# Fitting a nanobody loop to a strand of uridine/cytidine kinase

A lone tyrosine sits on a helix beside a beta strand in uridine/cytidine kinase from Gammaproteobacteria. With nearby leucines and valines, it formed the largely hydrophobic patch where this nanobody was modelled to dock.

Target sequence: MRRVIAIAGGSGSGKSTLAAALVASMGQDHATLLPIDAYYHDLAHLGSEEREAVNFDHPDALDLDLFAAHIDALRSGRAVACPTYDFTTHCRLLDTANISPRNTILVEGILVASRADLRATFDTLIFVATDAELRWQRRLQRDQHERGRDLGSIERFWARAEGTFAEWGARAESTADLVVDGGHKVAVMTELVADYLRQQQDH

Starting nanobody: QLQLVESGGGLVQAGGSMRLSCAASGFSDDPPMGWHRQAPGKQRELVAKIKGDKTTYDDSVKGRFTISRDNTKNTVYLQMNSLKVEDTAVYYCAAVQSREFLIRRYWGQGTQVTVSS

The predicted pose of the binder on its target:
């Protein structure tokens, strides 16, 4: 009955925008989003030097066991306490976000299909294919204008994210059930993807 | 309706050969097609693909596997030579239908290939 739809793609691909638009299109009574980025391990026990050595762009940085357990709970009709994460301190906050089960559970992230056991839980894998140059331009514009980050910081973060995408994320494209051209308007792509997902359920 | 029908799998000894076939029906002329495989506990991965006259192979099978196409039909073949135990997997035929902004991948049901030592 309940289904899990995964949306993968590189940094700046538009996957988060598409995921949010799909939830809005289906209605929040019918779809919910479980963001993989909330599932980074809590690093409160490490000093600042040790935290700097952590590769946050490696699958080991993510609590994928908890992520998988929460997907299973949502699929079974149980609400989950989704972690909240402070990306400036790399710690989990005390607060959690309650996420209620819905008939469609959307998950998205660069690393969402990085483990075979996690991939096996997805009913559908969608890959947002967007040229690296366009993804860089989108990332730069957002981080520079909306978050006030300096260019050196943005470049460092980009280089790590692209390395992870090349090693762990990009291969999802060749096995995805649907590949979406992320260079087009989100409204058009949302409508096409929603129609695809509707046709799958009707059959 | 769009269908993919695989045949040709089975048991073979290491060093042996096997040929897989996949017939596609309901697709446009000359759709991009390929073979993927999934070993126990692993994710499905690309083995070989053919689009028009261009073929692409995973590094692990280059020189041993050959993908080919019947030029009058939507049928592709995977000739597998010098088989290794590591080639043991369920092999899936895939065909691609491209529309404007979407690429939809269709899968066959898979055929087991088992390579014994």
């Amino acid at each position: 009955m309940r289904r899990v739809i995964a949306i993968a793609g590189g940094s700046g691909s538009g996957k988060s925008t598409l995921a949010a638009a799909l939830v809005a299109s289906m209605g929040q009574d019918h779809a919910t989003l479980l963001p993989i980025d909330a599932y980074y391990h809590d690093l409160a026990h490490l000093g600042s030097e040790e935290r700097e050595a952590v590769n946050f762009d490696h699958p080991d940085a993510l609590d994928l066991d908890l992520f998988a357990a929460h997907i299973d709970a949502l699929r079974s009709g149980r609400a989950v306490a989704c972690p909240t994460y402070d990306f400036t301190t790399h710690c989990r906050l005390l607060d959690t976000a309650n996420i209620s089960p819905r008939n469609t559970i959307l998950v998205e992230g660069i690393l969402v299909a990085s483990r075979a056991d996690l991939r096996a839980t997805f009913d559908t894998l969608i890959f947002v294919a967007t040229d690296a140059e366009l993804r860089w331009q989108r990332r730069l514009q957002r981080d520079q204008h909306e978050r006030g980050r300096d260019l050196g910081s943005i470049e460092r973060f980009w280089a790590r994210a692209e390395g992870t995408f090349a090693e762990w994320g990009a291969r999802a494209e060749s096995t995805a059930d649907l590949v979406v051209d992320g260079g087009h308007k989100v409204a058009v792509m949302t409508e096409l993807v929603a129609d695809y997902l509707r046709q799958q359920q009707d059959h | 309706q769009l269908q993919l029908v695989e045949s040709g799998g089975g048991l073979v000894q290491a060093g042996g050969s096997m040929r897989l076939s996949c017939a596609a029906s309901g697709f446009s002329d000359d759709p991009p097609m390929g073979w993927h495989r999934q070993a126990p506990g692993k994710q499905r991965e690309l083995v070989a693909k053919i689009k028009g006259d261009k073929t692409t192979y995973d590094d692990s099978v280059k020189g041993r596997f050959t993908i080919s196409r019947d030029n009058t039909k939507n049928t592709v073949y995977l000739q597998m030579n010098s088989l290794k135990v590591e080639d043991t997997a369920v092999y899936y035929c895939a065909a691609v239908q491209s529309r404007e902004f979407l690429i939809r991948r269709y899968w066959g049901q898979g055929t087991q290939v088992t390579v014994s030592s």

Every structure here was predicted, and every effect on binding was a computational judgement of the modelled interface, not a measurement. Residues are numbered sequentially along each chain, not by an antibody scheme.

At the start, the binder's CDR3 loop lay along the target's strand, with Phe101, Ile103 and Arg105 making backbone hydrogen bonds to the target's Asp181, Val179 and Asp177, respectively. Each round edited the best binder so far, called the reference.

## Round 1

Arginine 104 to proline, with arginine 105 to asparagine, was predicted to weaken binding greatly. Arg104 had rested against the target's Leu178 and Tyr196, while Arg105 hydrogen-bonded to the backbone of its Glu173 and Ala176. No reliable pose emerged. Proline may have disrupted strand pairing, and asparagine lacks arginine's reach.

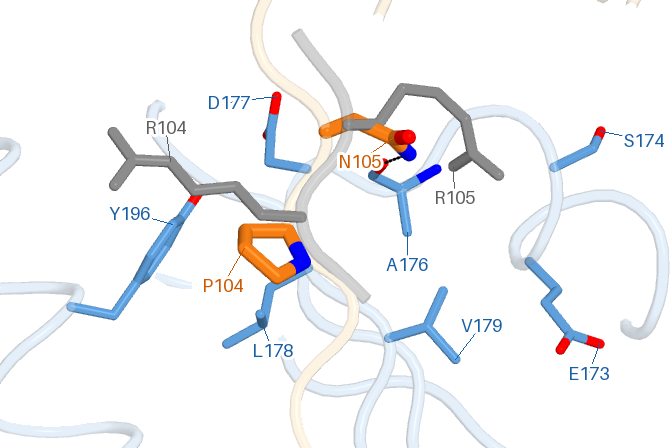
Arginine 104 to proline and arginine 105 to asparagine near target Asp177 and Tyr196, with old side chains gray, new ones orange and target residues blue. In every panel, a dashed line is a polar contact in that particular model; the description keeps to bonds found in a majority of the models.

## Round 2

Phenylalanine 101 to tryptophan, with arginine 104 to leucine, ranked lower. Trp101 kept phenylalanine's contacts with the target's His184, Val188 and Leu192, reached Met189 and hydrogen-bonded to His184. Leu104 retained arginine's partners. These contacts do not explain the decline.

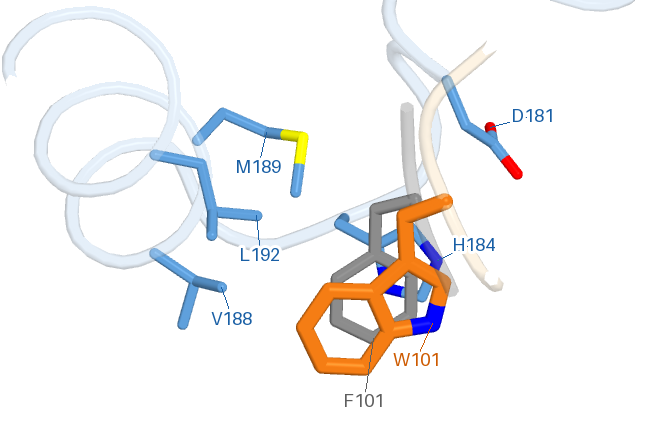
Phenylalanine 101 to tryptophan among target His184, Val188, Met189 and Leu192.

## Round 3

With arginine 104 to tryptophan and arginine 105 to lysine, the modelled interface deteriorated sharply. The binder could not be placed with confidence. Lysine keeps the charge but lacks arginine's broad hydrogen-bonding head, and tryptophan adds rigid bulk, so either could have been responsible.

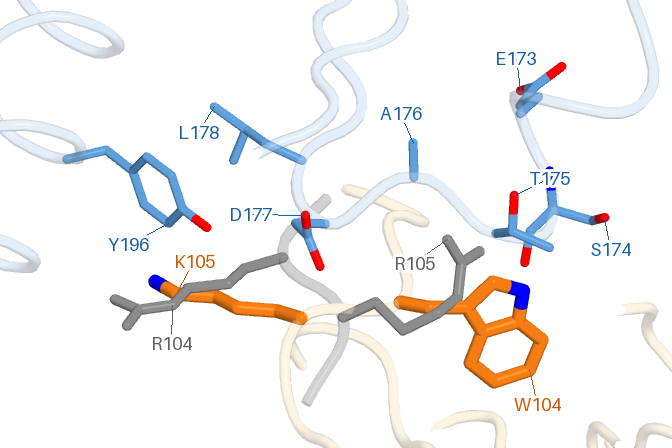
Arginine 104 to tryptophan and arginine 105 to lysine, overlaid on the earlier pose near target Glu173 and Tyr196.

## Round 4

Phenylalanine 101 to histidine was predicted to be strongly deleterious. The phenyl ring had nestled against the target's His184, Val188 and Leu192, and the variant had no dependable pose. A polar ring probably suited this greasy surface poorly.

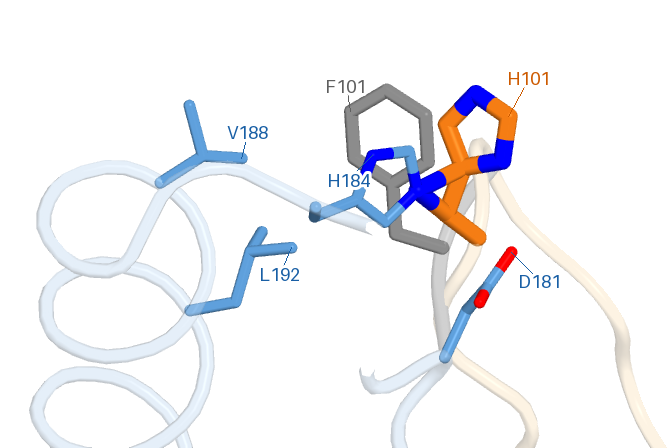
Phenylalanine 101 to histidine beside target His184, Val188 and Leu192.

## Round 5

Leucine 102 to histidine, with arginine 105 to lysine, ranked far lower. Leu102 had sat among the target's Leu178, Val180 and Leu192, an unlikely home for a polar group. Docking became uncertain, though the lysine may share the blame.

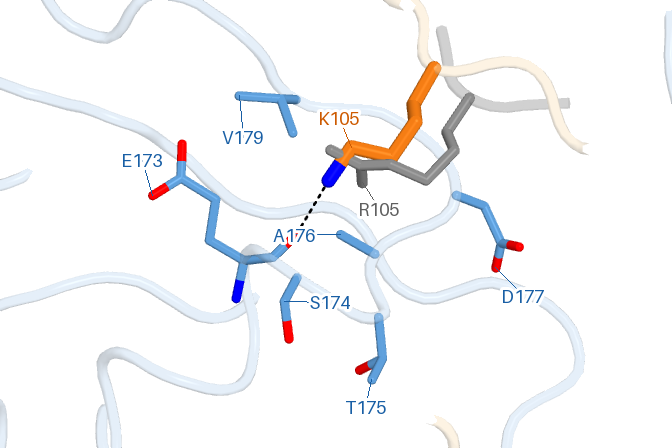
Arginine 105 to lysine near target Glu173, Ala176 and Asp177.

## Round 6

Arginine 104 to aspartate was predicted to weaken binding severely, and no convincing complex formed. Arginine can lay its long hydrocarbon stem against the target's Leu178 and Tyr196. Aspartate would instead hold a negative charge close to those residues and the target's Asp177.

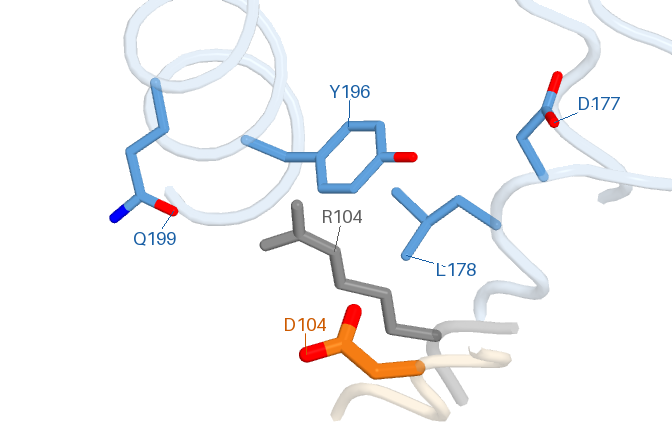
Arginine 104 to aspartate beside target Asp177, Leu178 and Tyr196.

## Round 7

Isoleucine 103 to threonine, with arginine 105 to tryptophan, ranked far below the reference. The pose was unresolved. Ile103 had contributed through its backbone, which threonine shares, so the loss of Arg105's side-chain hydrogen bonds is a plausible but unproven cause.

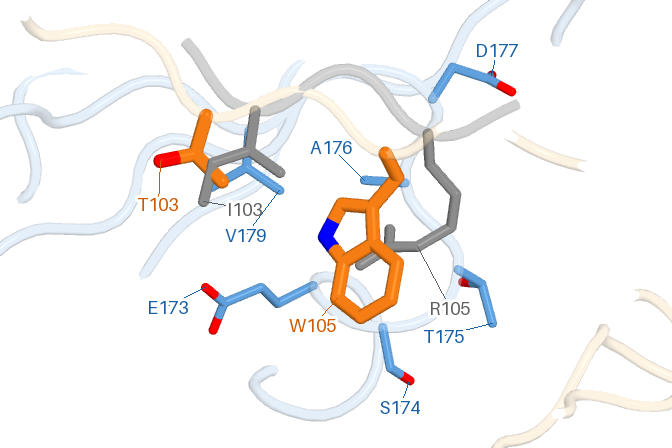
Isoleucine 103 to threonine and arginine 105 to tryptophan near target Glu173, Asp177 and Val179.

## Round 8

Isoleucine 103 to leucine, with arginine 104 to tyrosine, was predicted to be highly deleterious. The original pair had met the target's Val179, Leu178 and Tyr196, but the variant gave no trustworthy placement. Leucine favors strands less than isoleucine does, and tyrosine may have been too bulky.

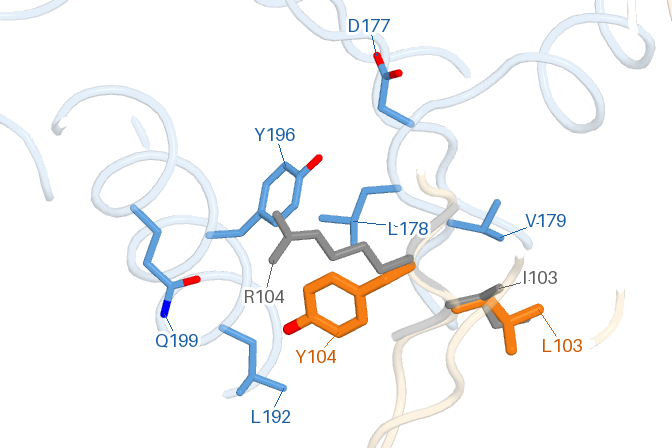
Isoleucine 103 to leucine and arginine 104 to tyrosine near target Val179 and Tyr196.

## Round 9

Arginine 104 to isoleucine was predicted to strengthen binding greatly, and this design became the reference. Ile104 touched the target's Tyr196 but no longer Leu178, while the binder's Gln43 gained contact with the target's Arg115. Contacts alone hardly explain so large a gain. A compact, beta-branched hydrophobic residue may have suited the tyrosine's ring while steadying the loop as a strand.

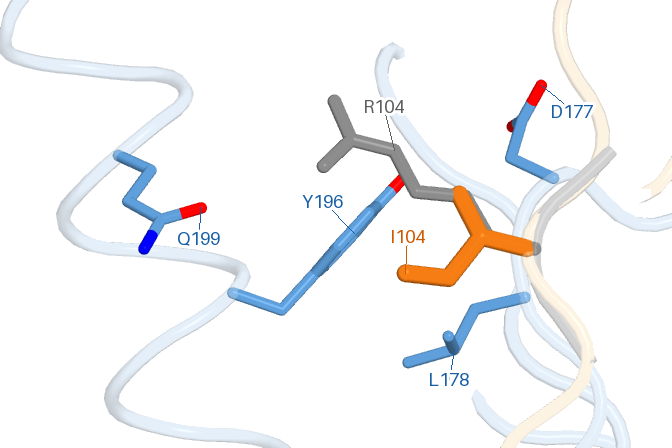
Arginine 104 to isoleucine beside target Leu178 and Tyr196.

## Round 10

Isoleucine 104 to tryptophan ranked far lower, leaving no credible pose. Hydrophobicity alone was apparently insufficient beside the target's Tyr196, where the double ring may not have fitted.

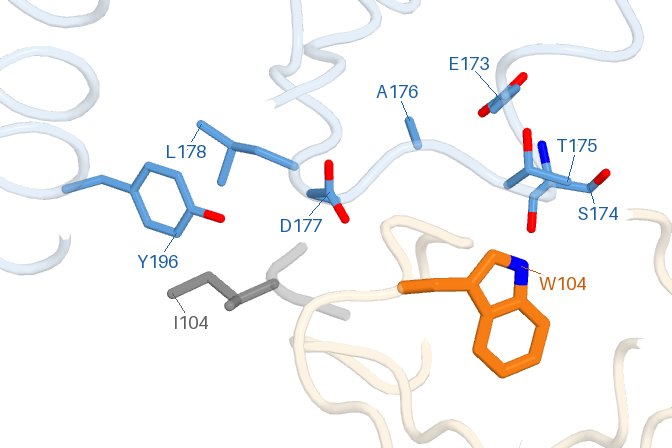
Isoleucine 104 to tryptophan, overlaid on the earlier pose near target Leu178 and Tyr196.

## Round 11

The modelled interface deteriorated with glutamate 100 to arginine and arginine 105 to threonine. Position 100 only grazed the target's Leu192, before and after. Thr105 kept the backbone pairing with the target's Asp177 but lost arginine's hydrogen bonds to Glu173, Ser174 and Ala176, making it the likelier cause.

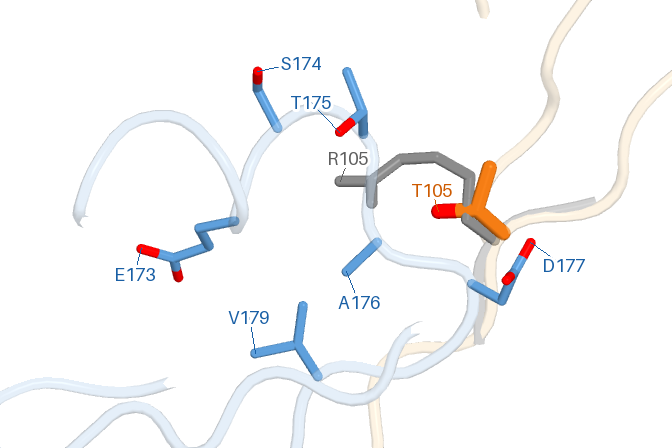
Arginine 105 to threonine near target Glu173, Ser174 and Ala176.

## Round 12

Leucine 102 to proline, with arginine 105 to serine, was predicted to weaken binding drastically. The binder's position became unclear. Proline could have distorted the strand where leucine met the target's hydrophobic patch, and serine was probably too short to replace arginine's hydrogen bonds.

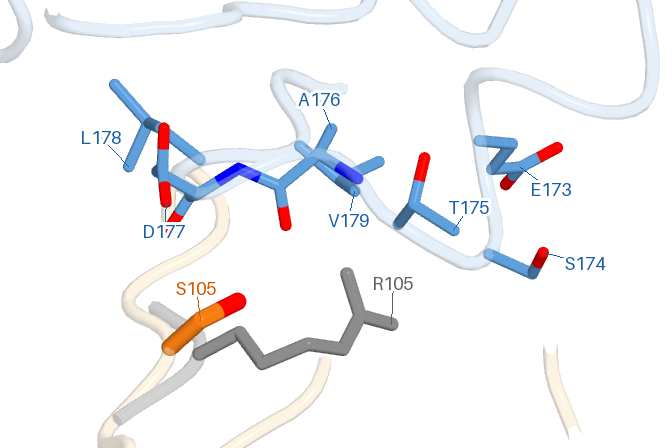
Arginine 105 to serine, overlaid on the earlier pose near target Glu173 and Asp177.

## Round 13

With leucine 102 to isoleucine and isoleucine 103 to tyrosine, the modelled interface improved, and both edits joined Ile104 in the reference. Ile102 kept leucine's contacts with the target's Leu178, Val180 and Leu192. Tyr103 preserved the backbone bond to Val179 and now also leaned against that residue.

Nearby, the binder's Arg99 gained a hydrogen bond to the target's Gln199, and its Glu100 settled against Leu192. The broader contact may explain the gain, but neither edit was tested alone.

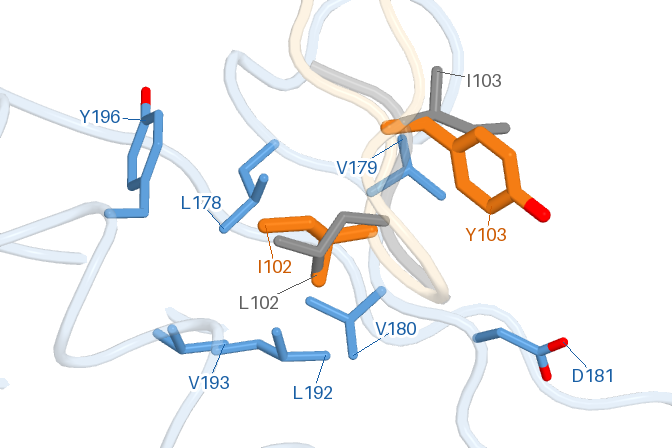
Leucine 102 to isoleucine and isoleucine 103 to tyrosine near target Leu178, Val179, Val180 and Leu192.

## Round 14

Phenylalanine 101 to glycine was predicted to be deleterious. The backbone bond to the target's Asp181 survived, but the ring's contacts with His184, Val188 and Leu192 vanished. The binder's Arg99 and Glu100 also lost their new contacts, suggesting that the ring helped position this stretch.

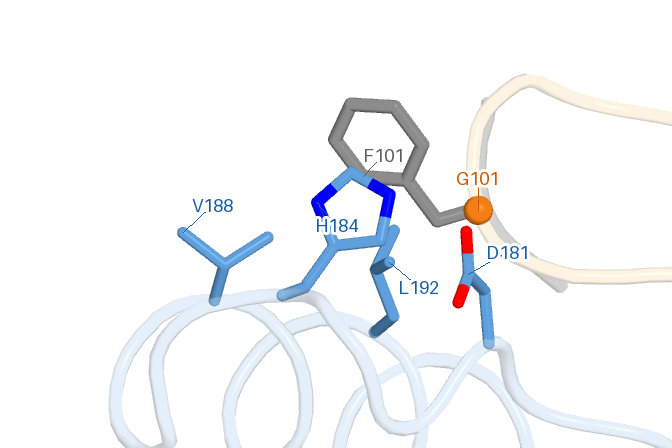
Phenylalanine 101 to glycine beside target His184, Val188 and Leu192.

## Round 15

Glutamate 100 to proline ranked lower. Glutamate had rested on the target's Leu192, which proline merely brushed, and the binder's Arg99 lost its bond to the target's Gln199. Proline's constrained backbone may have shifted the loop.

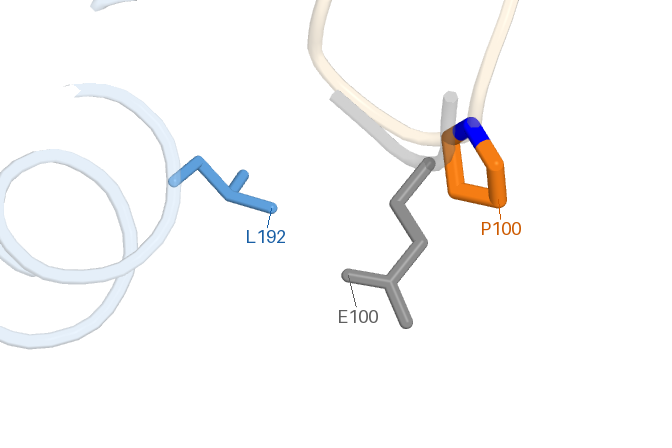
Glutamate 100 to proline beside target Leu192.

## Round 16

Phenylalanine 101 to glycine, with tyrosine 103 to isoleucine, was predicted to weaken binding. Both positions kept their backbone bonds but lost their side-chain packing, and the binder's Arg99 and Glu100 again let go. Strand pairing apparently could not make up for those losses.

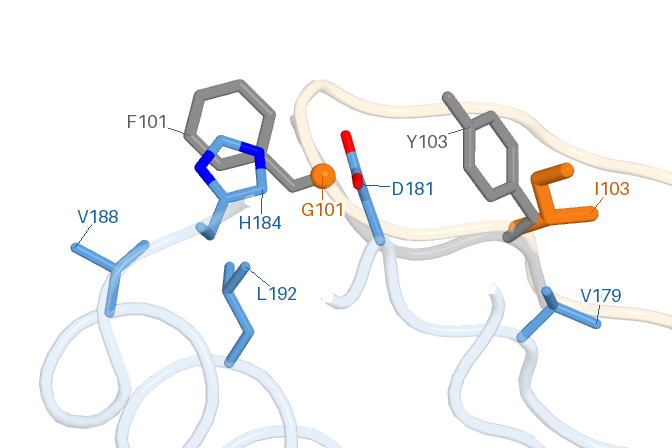
Phenylalanine 101 to glycine and tyrosine 103 to isoleucine near target Val179, His184 and Leu192.

## Round 17

Phenylalanine 101 to arginine, with isoleucine 104 to alanine, ranked far lower. Arg101 formed a salt bridge with the target's Asp181 but abandoned Val188 and Leu192. Ala104 still touched the target's Tyr196, while the binder's Arg99 lost its hydrogen bond. The charge pair probably did not repay the hydrophobic surface given up.

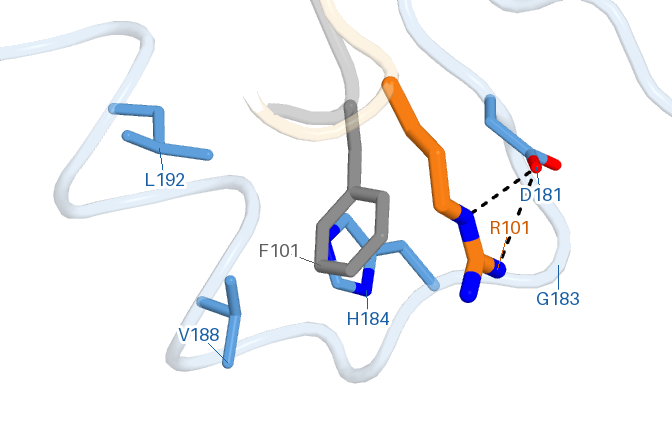
Phenylalanine 101 to arginine near target Asp181, His184 and Val188.

## Round 18

Arginine 105 to leucine was predicted to be strongly deleterious. Leu105 stayed paired with the target's Asp177 and touched Ala176, but its side chain could not hydrogen-bond to the backbone of Glu173, Ser174 or Ala176. The binder's Trp107 also lost its bond to Asp177. This single edit was the clearest evidence that arginine's polar head mattered.

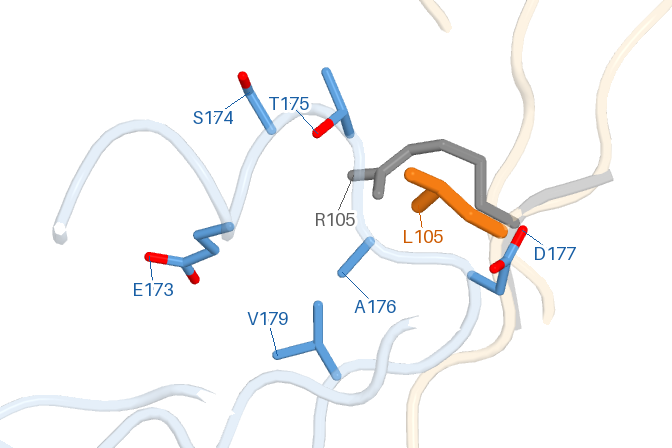
Arginine 105 to leucine near target Glu173, Ser174, Ala176 and Asp177.

## What this target wants from a binder

The best design came from round 13 and ranked far higher than the start, with a confidently predicted interface. It carried leucine 102 to isoleucine, isoleucine 103 to tyrosine and arginine 104 to isoleucine.

Final nanobody: QLQLVESGGGLVQAGGSMRLSCAASGFSDDPPMGWHRQAPGKQRELVAKIKGDKTTYDDSVKGRFTISRDNTKNTVYLQMNSLKVEDTAVYYCAAVQSREFIYIRYWGQGTQVTVSS

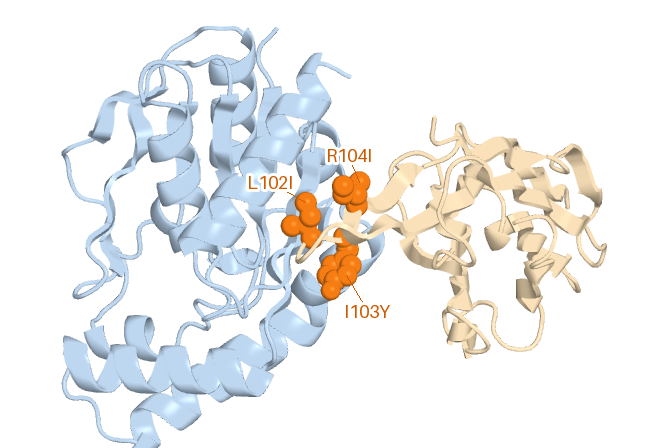
The final complex, with the target pale blue, the binder pale orange and side chains that differ from the start as orange spheres.

The predictions favor a CDR3 that pairs as a strand with the target's Asp177, Val179 and Asp181, supported by the binder's framework residues His36, Gln43, Leu46 and Trp107.

Along that loop, they favor phenylalanine at 101 against the target's His184, Val188 and Leu192, and a branched aliphatic residue at 102 against Leu178, Val180 and Leu192. Tyrosine at 103 covered the target's Val179, though its predicted benefit was seen only alongside Ile102. At 104, compact, hydrophobic isoleucine beside the target's Tyr196 gave the largest predicted gain. At 105, they favor arginine, which can hydrogen-bond to the target's backbone at the end of a helix, and every design that replaced it ranked lower.

The predictions argue against proline within this stretch, polar side chains or glycine at 101, and aspartate or large rings at 104. They also caution against trusting a new hydrogen bond or salt bridge on its own, since designs that gained one at 101 still ranked lower.